# Side-chain replacements in a minibinder against a death domain-containing protein

Our target is a death domain-containing protein from Flavobacteriales, possibly just one domain of it.

Target sequence: MKKLKLFYVVILASLLSISCESIKTAAFDQYSYQKATEIKVESNHLIENATNPYGNYETEVEELLSDLDKIIEYEKNKPYNDVSLQLWQILSDDERNLLAGFLKRWKEKGQMSEVFVSEAKSQVMEAIDLIIQYEANKNKQSKEQLISLINNY

Starting minibinder: GDEPLDAEGRRYYKRKFRKLEDKVFDITSDPGLDPDDKRELLRLHRALKAAVFAPDATAREADRRFGAVRALYNMMKAEQDRQ

Predicted complex (target, then binder):
Amino acid sequence: MKKLKLFYVVILASLLSISCESIKTAAFDQYSYQKATEIKVESNHLIENATNPYGNYETEVEELLSDLDKIIEYEKNKPYNDVSLQLWQILSDDERNLLAGFLKRWKEKGQMSEVFVSEAKSQVMEAIDLIIQYEANKNKQSKEQLISLINNY
Amino acid sequence: GDEPLDAEGRRYYKRKFRKLEDKVFDITSDPGLDPDDKRELLRLHRALKAAVFAPDATAREADRRFGAVRALYNMMKAEQDRQ
């Protein structure tokens, strides 16, 4: 009976299909996760201190902007990574009203109001937290939350 | 009016929102203005964002929310210019 060979082909094709689904999701990346958590802490520190003169923090701001350039360059070179990359690019774009845009306003004005600092912190921390959730979980739900936020920016 | 916006309408209101957002963030960053006015303007701005980006966004609700933000912004801008 020749049905046994067809049965093995169907089973093998089924196994390949399962493997293909796992390949579609990016694997956990220790560097991406760790760097996102570091950038969160550094960003929070700088935003909270923007009620103080910018000149006191110029070196730390330059270091944060360099870290954003580095994570963007790192994420560019990974497959299946366009969602994290896009949000890092939005955060780093000083013509967008998120992290780099906030730092540019601080530099231009010299000092920021407490009320605006509180609002900016809320928005920037939300964005970075979604990146961290995606890097930690690498699942459809966290990816869709990132996409939704990107569409709002 | 009361009908959900189509794709072109959504692009129009999102672009309009981005331009107003820049003004809102610029004026609320000014430490010389009344903190209560800044808080209210940011609250109205968040309500406008919710209306513009809602899945069932309408021109009527978006226009109503734009009016509220613009009215307070204009009063705060006049105060800023007087200082």

Every structure and binding outcome here is a computational prediction, and none has been measured.

## 1. Phe25Tyr

We begin with Phe25Tyr in the binder's first helix, and this mutant is predicted to bind far worse. In the parent sequence, the phenylalanine ring rests against the target's Asn97 and Phe116. Tyrosine adds only a hydroxyl, yet the mutant can't be placed reliably on the target. Perhaps the site suits a nonpolar ring and has little room for a polar tip.

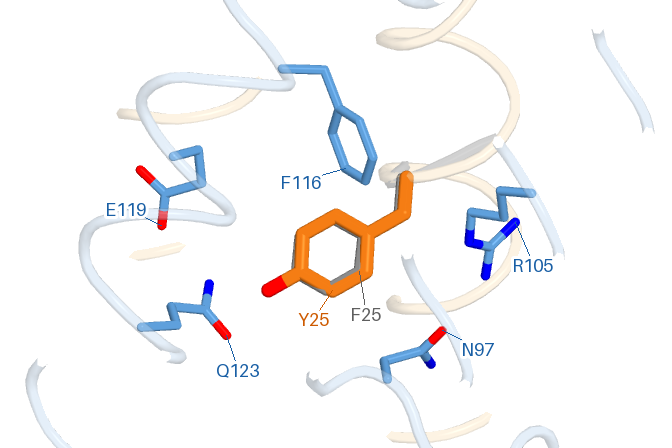
Phe25Tyr overlaid on the parent's pose, with the old side chain gray, the new one orange, and target residues, including Asn97 and Phe116, blue. These views use one predicted model apiece and draw its polar contacts as dashes; the text goes by what most predictions agree on, which may be fewer bonds.

## 2. Phe53Trp

Now take Phe53Trp, in the second helix. This replacement is expected to reduce affinity greatly. The binder's Phe53 lies against the target's Asn152, and with tryptophan there, no dependable complex emerges. One reading is that this contact depends on the shape of the phenyl ring, which the broader indole doesn't reproduce.

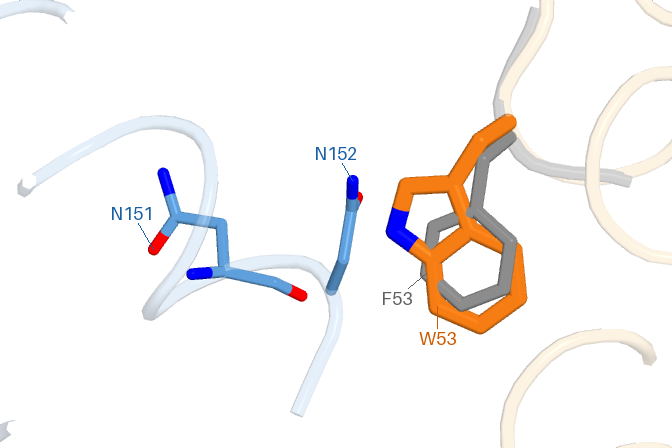
Phe53Trp overlaid on the parent's pose, beside the target's Asn151 and Asn152.

## 3. Arg18Ala

With Arg18Ala, back in the first helix, predicted affinity is much lower. The arginine reaches the very end of the target chain, where it hydrogen bonds to the backbone of Asn152 and leans on Tyr153. Alanine's methyl group can't donate that bond and is probably too short to reach the tyrosine. The mutant's binding mode is uncertain, so that explanation is an inference from what we've removed.

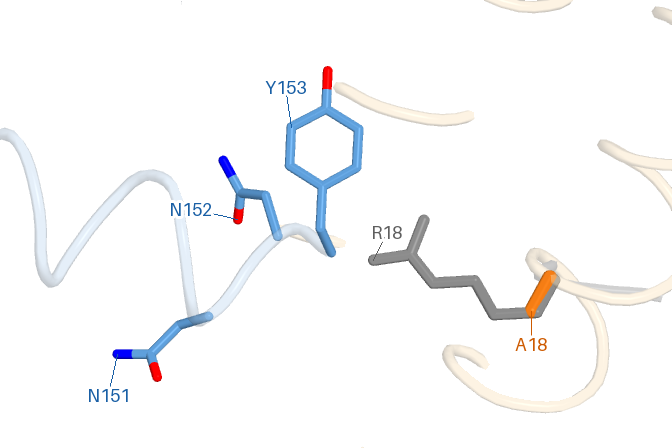
Arg18Ala overlaid on the parent's pose, near the target's Asn151, Asn152 and Tyr153.

## 4. Lys49Trp

Next comes Lys49Trp in the second helix, which is far inferior by the score. The binder's lysine only grazes the target's Asn152 and Tyr153. You might imagine a large ring filling that gap, but the prediction offers no trustworthy arrangement of the two proteins. A flexible, charged chain may fit this margin more easily than a rigid aromatic one.

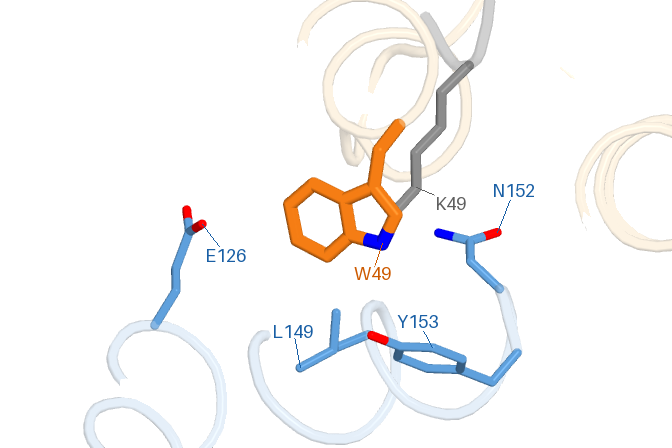
Lys49Trp with the target's Glu126, Leu149, Asn152 and Tyr153.

## 5. Asp22Asn

Let's turn to Asp22Asn, in the first helix. This mutant is predicted to bind far better. The aspartate hydrogen bonds to the target's Asn97 and forms a salt bridge with its Arg105. Asparagine, nearly the same size but neutral, keeps the hydrogen bond and gives up the salt bridge.

Why would that help? The contacts alone don't tell us. The binder's Glu21 and Asp26 are close by, and Asp26 also pairs with Arg105, so removing a charge may relieve a crowded acidic patch. An amide can also both donate and accept hydrogen bonds, which may suit Asn97. We carry Asp22Asn forward, and this mutant becomes the parent sequence.

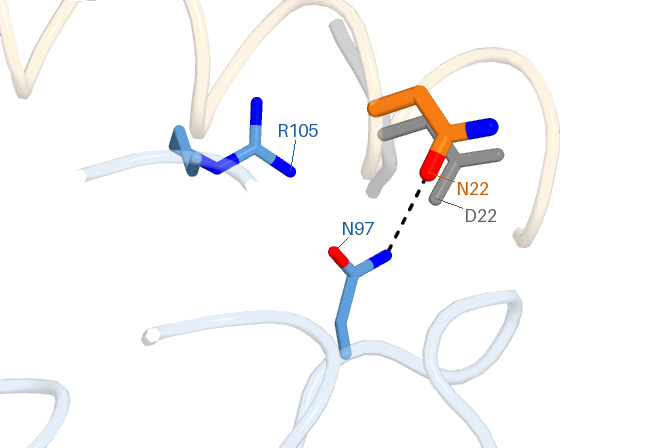
Asp22Asn with the target's Asn97 and Arg105.

## 6. Arg39Ala and Arg60Gly

Here we have Arg39Ala in the second helix and Arg60Gly in the third. Together they are expected to reduce affinity sharply. The binder's Arg39 lies against the target's Val115, and alanine loses that contact, while the binder as a whole shifts position. Position 60 has no lasting contact with the target before or after.

Remember that arginine has a hydrocarbon stem, which can cover a nonpolar neighbor like valine. Losing that cover is a plausible cause, although this mutant can't separate the two replacements.

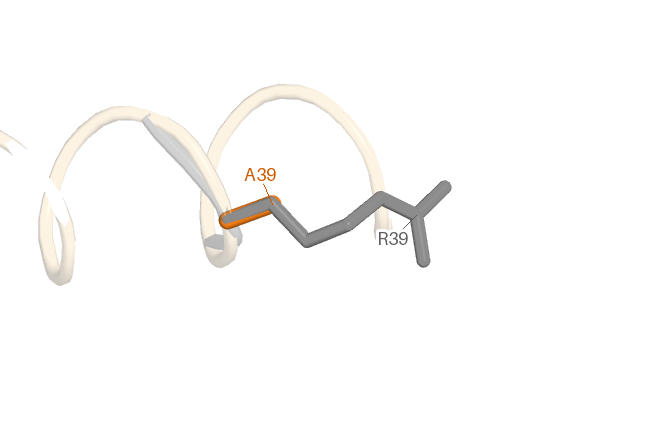
Arg39Ala with the earlier binder overlaid on the new pose, and no target residue near enough to be drawn.

## 7. Glu21Tyr and Pro31Gln

This mutant combines Glu21Tyr in the first helix with Pro31Gln in the loop that follows, and its predicted affinity is much lower. In the parent sequence, Glu21 touches and hydrogen bonds to the target's Asn97. Tyrosine stays against Asn97, bonds to its backbone, and adds a hydrogen bond to the target's Gln123.

In the loop, Pro31 rests on the target's Met112. Glutamine spreads across Gln111, Met112 and Ser113 and bonds to the Met112 backbone. The binder's Phe25 also picks up the target's Arg105.

So the interface looks richer, and the contacts don't explain the loss. Proline may have been stiffening the loop, or the glutamate may fit better, but we can't assign the effect to either.

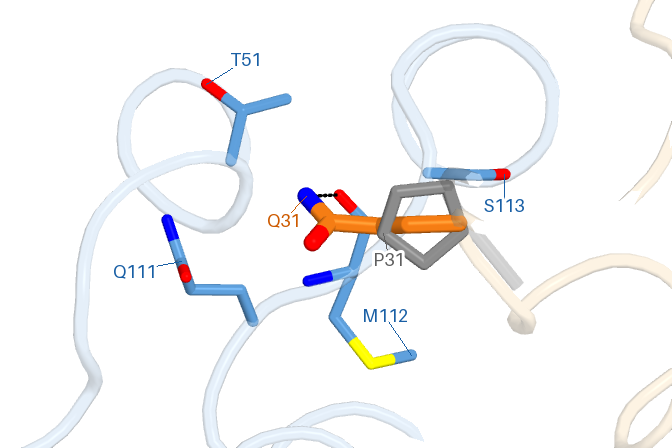
Pro31Gln with the target's Gln111, Met112 and Ser113.

## 8. Glu21Asp

What about Glu21Asp? It is far inferior by the score. Aspartate keeps the negative charge and shortens the side chain by one methylene, and the complex can no longer be modelled with confidence. Charge alone evidently isn't enough here. Glutamate's particular length may be what lets it both lie along the target's Asn97 and hydrogen bond to it.

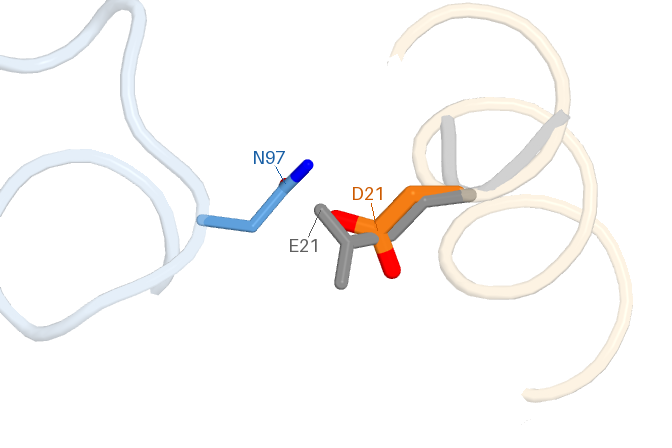
Glu21Asp overlaid on the parent's pose, next to the target's Asn97.

## 9. Ser29Asp

Ser29Asp, at the end of the first helix, is predicted to bind much worse. The serine nestles among the target's Lys109, Met112 and Phe116, and its backbone hydrogen bonds to the backbone of Ser113. Aspartate keeps Met112 and still bonds to the Ser113 backbone, but the main-chain pairing goes, as do the contacts with Lys109 and Phe116.

The effects spread. The binder's Pro31 leaves the target's Met112 and its Lys38 leaves Ser113, although Phe25 gains Arg105. I'd infer that a larger side chain disturbs a close fit, with the charge possibly adding to the cost.

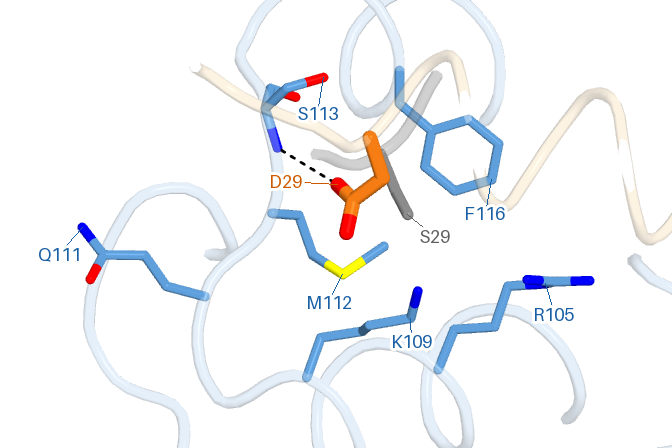
Ser29Asp among the target's Lys109, Met112, Ser113 and Phe116.

## 10. Asp26Gln

A turn back along the helix, we come to Asp26Gln, which is expected to reduce affinity substantially. The binder's Asp26 makes a salt bridge with the target's Arg105. Glutamine is longer and neutral, and this mutant has no well-defined binding mode.

Compare position 22, where removing a charge is favorable. With that charge gone, Asp26 is the remaining acidic partner for Arg105, which may be why it matters, though the added length could also contribute.

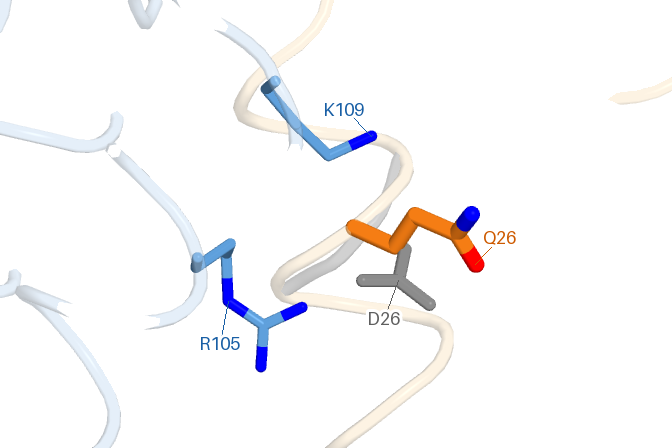
Asp26Gln overlaid on the parent's pose, near the target's Arg105 and Lys109.

## 11. Phe53Met

For Phe53Met, predicted affinity is far lower. Methionine touches the target's Asn152 just as phenylalanine does, so the identity of the partner doesn't account for the difference. Taken with the tryptophan mutant, this suggests that being hydrophobic isn't sufficient. A flat, compact ring may meet this surface better than either a flexible chain or a larger ring.

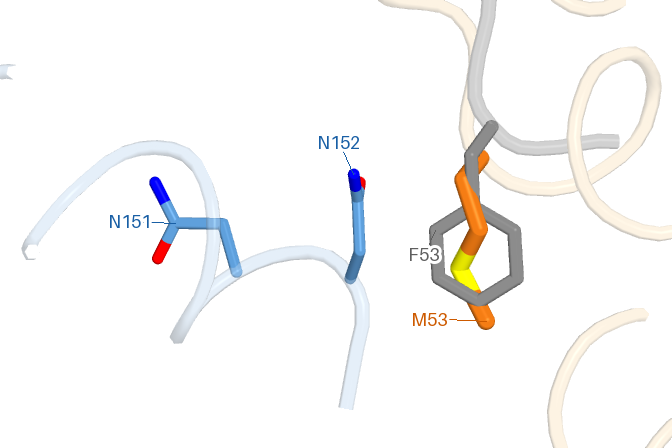
Phe53Met beside the target's Asn151 and Asn152.

## 12. Phe25Leu and Lys49Trp

Now we pair Phe25Leu with Lys49Trp, and the mutant is predicted to bind far worse. Leucine removes the aromatic ring that meets the target's Asn97 and Phe116, while tryptophan replaces the lysine that skims Asn152 and Tyr153. No reliable complex results. We've already seen a large predicted loss from Lys49Trp alone, so we learn little about leucine, except that it doesn't rescue the tryptophan.

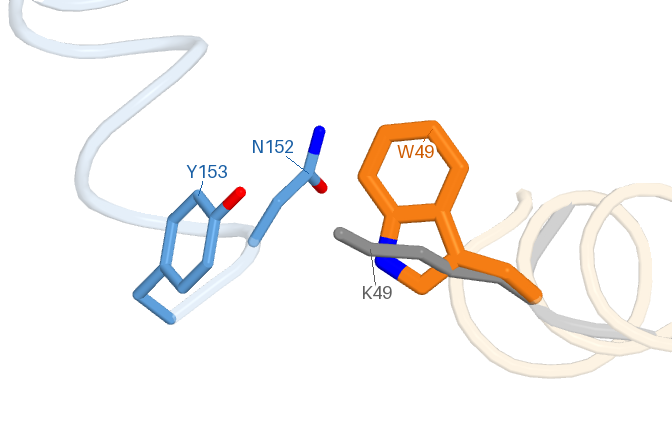
Lys49Trp overlaid on the parent's pose, near the target's Asn152 and Tyr153.

## 13. Thr28Ile and Ser29Ile

Thr28Ile and Ser29Ile change neighbors at the end of the first helix, and the pair is far inferior by the score. Locally, little seems amiss. Both positions keep their backbone hydrogen bonds to the target's Ser113. Ile29 still meets the target's Lys109, Met112 and Phe116, and Ile28 adds a contact with Phe116.

But look farther along the binder: Pro31 loses the target's Met112, and Lys38 loses Ser113, just as with Ser29Asp. Extra bulk may be nudging the loop and second helix away from the target, although we can't divide the effect between the isoleucines.

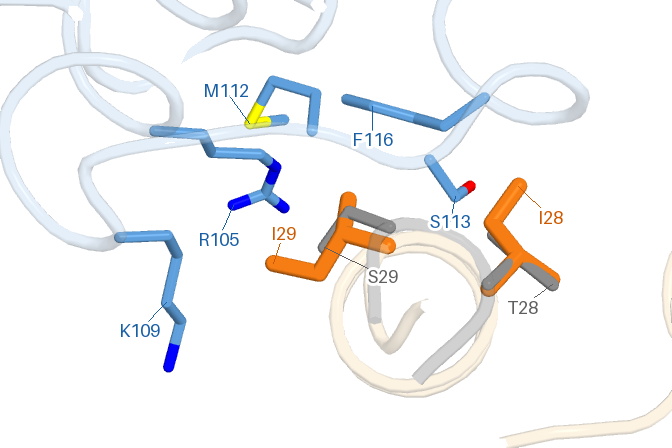
Thr28Ile and Ser29Ile with the target's Lys109, Met112, Ser113 and Phe116.

## 14. Ser29Asn

Staying at this position, Ser29Asn is expected to reduce affinity greatly. In place of serine's snug seat among the target's Lys109, Met112 and Phe116, we get no convincing placement at all. Asparagine is neutral, so charge can't be the whole story at position 29. What aspartate, isoleucine and asparagine share is that they're bigger than serine, which makes size the simplest explanation.

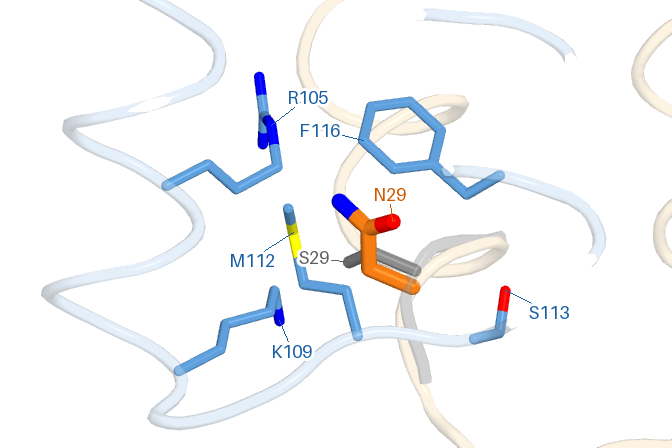
Ser29Asn overlaid on the parent's pose, among the target's Lys109, Met112, Ser113 and Phe116.

## 15. Arg18His and Arg60Gly

Our next mutant carries Arg18His and Arg60Gly, and its predicted affinity is higher. In the current parent sequence, Arg18 hydrogen bonds to the backbone of the target's Asn152. Histidine gives up that bond and sets its ring against Tyr153, while the binder's Lys49 settles against Asn152. Position 60 again makes no persistent contact with the target.

Histidine is the natural suspect, since it can offer tyrosine a ring surface that alanine cannot. But neither replacement is tested alone, so the credit belongs to the pair. This result also points toward Arg39Ala as the likelier problem in mutant 6. Both replacements join Asp22Asn in the new parent sequence.

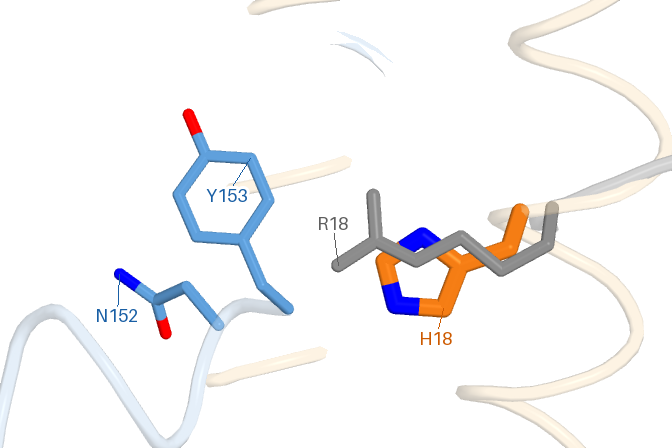
Arg18His with the target's Asn152 and Tyr153.

## 16. Lys14Gln and Ile27Val

Lys14Gln and Ile27Val both sit in the first helix, and together they are predicted to bind much worse. The lysine just brushes the target's Asn151, and glutamine loses that touch. Neither isoleucine nor valine at position 27 holds a contact with the target. Elsewhere, the binder's Leu42 comes away from the target's Val115. That hints at a small change in seating, but we can't tell from this mutant which replacement causes it.

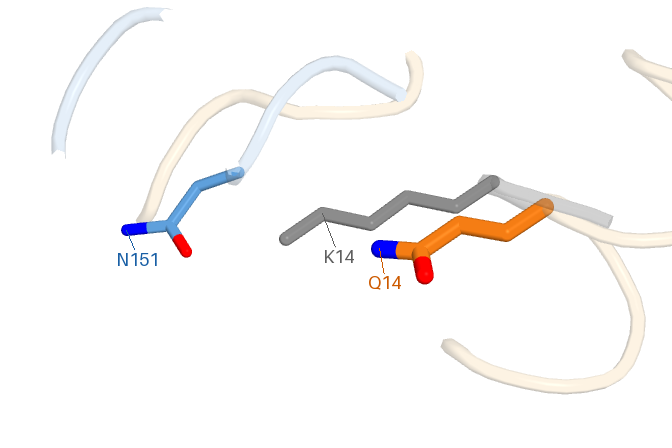
Lys14Gln near the target's Asn151.

## 17. Lys16Ala and Ala71Lys

With Lys16Ala in the first helix and Ala71Lys in the third, predicted affinity is essentially unchanged. Neither position engages the target, before or after. Both amino acids sit comfortably in helices, and the swap preserves the binder's net charge, which may explain the tolerance. We keep the parent sequence as it is.

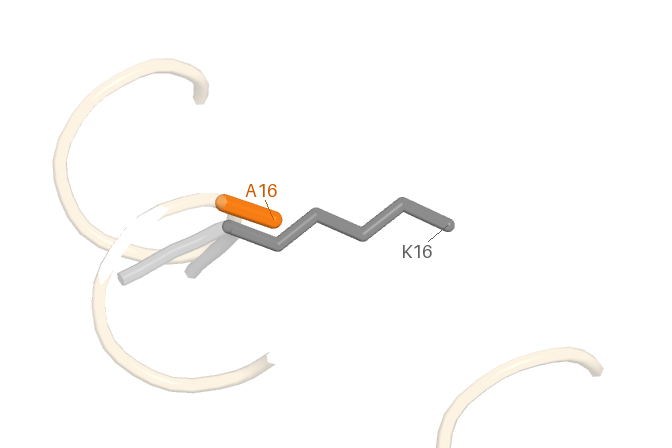
Lys16Ala, with no target residue close enough to appear.

## 18. Lys14Gln

Here is Lys14Gln by itself, and it is far inferior by the score. The lysine's slight touch on the target's Asn151 hardly explains an effect this large, yet with glutamine the binder's position becomes uncertain. Perhaps lysine's reach or positive charge helps orient this end of the helix. Either way, the loss in mutant 16 needn't involve Ile27Val.

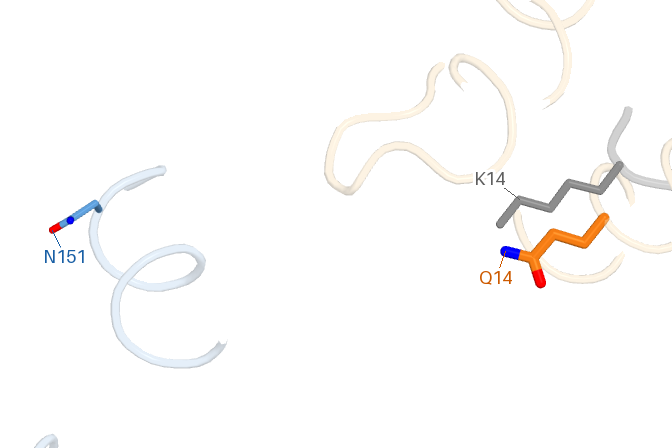
Lys14Gln on its own, beside the target's Asn151.

## 19. Lys14Gln and Pro35Ala

Combining Lys14Gln with Pro35Ala, at the start of the second helix, is expected to reduce affinity markedly. Glutamine again makes no lasting contact with the target, and alanine skims the target's Val115 much as proline does. Farther away, the binder's Pro31 loses the target's Met112, Lys49 loses Asn152, and Phe53 loses Asn151.

Every mutant carrying Lys14Gln fares poorly, so it is the likely cause. We can say only that Pro35Ala doesn't make up for it.

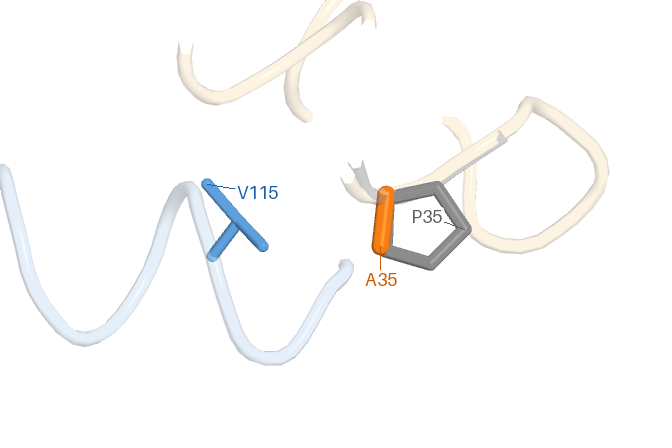
Pro35Ala next to the target's Val115.

## What this target wants from a binder

The best design overall is mutant 15, carrying Arg18His, Asp22Asn and Arg60Gly. It is predicted to bind far better than the starting design, and its interface is modelled with confidence.

Final sequence: GDEPLDAEGRRYYKRKFHKLENKVFDITSDPGLDPDDKRELLRLHRALKAAVFAPDATAGEADRRFGAVRALYNMMKAEQDRQ

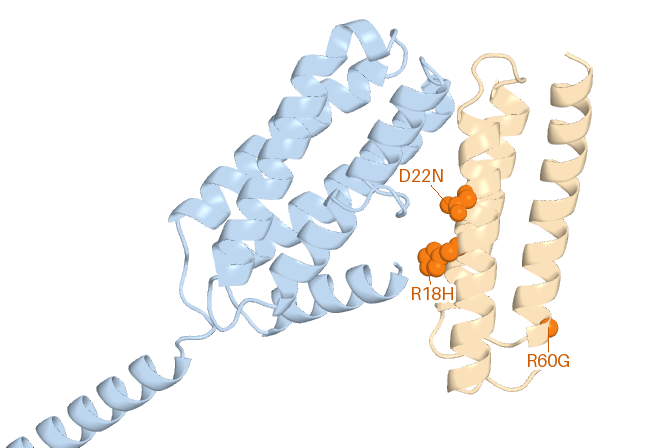
The final complex, with the target pale blue, the binder pale orange, and side chains that differ from the start shown as orange spheres.

Let's start with the binder's first helix. Around the target's Asn97, the predictions favor glutamate's reach at 21, a neutral amide at 22, and phenylalanine at 25, which also meets the target's Phe116. They favor keeping the acid at 26 for the target's Arg105. At 29 they prefer a small serine, with the backbones of 28 and 29 bonded to the target's Ser113 and the binder's Pro31 resting on its Met112.

On the second helix, the favored design covers the target's Val115 with Lys38, Arg39 and Leu42, and pairs Arg46 with the target's Glu119. Of these, only Arg39 is varied, and never alone. At the target's tail, the predictions favor phenylalanine at 53 and lysine at 49 against Asn152, lysine at 14 near Asn151, and a histidine ring at 18 against Tyr153, tested only alongside Gly60.

The predictions argue against adding bulk at 25, 29, 49 or 53, trading the ring at 53 for a flexible chain, cutting 18 back to alanine, shortening 21, or putting glutamine at 14 or 26. Above all, they seem to favor side chains that fit closely, since extra contacts can accompany lower predicted affinity and even a salt bridge can be worth giving up.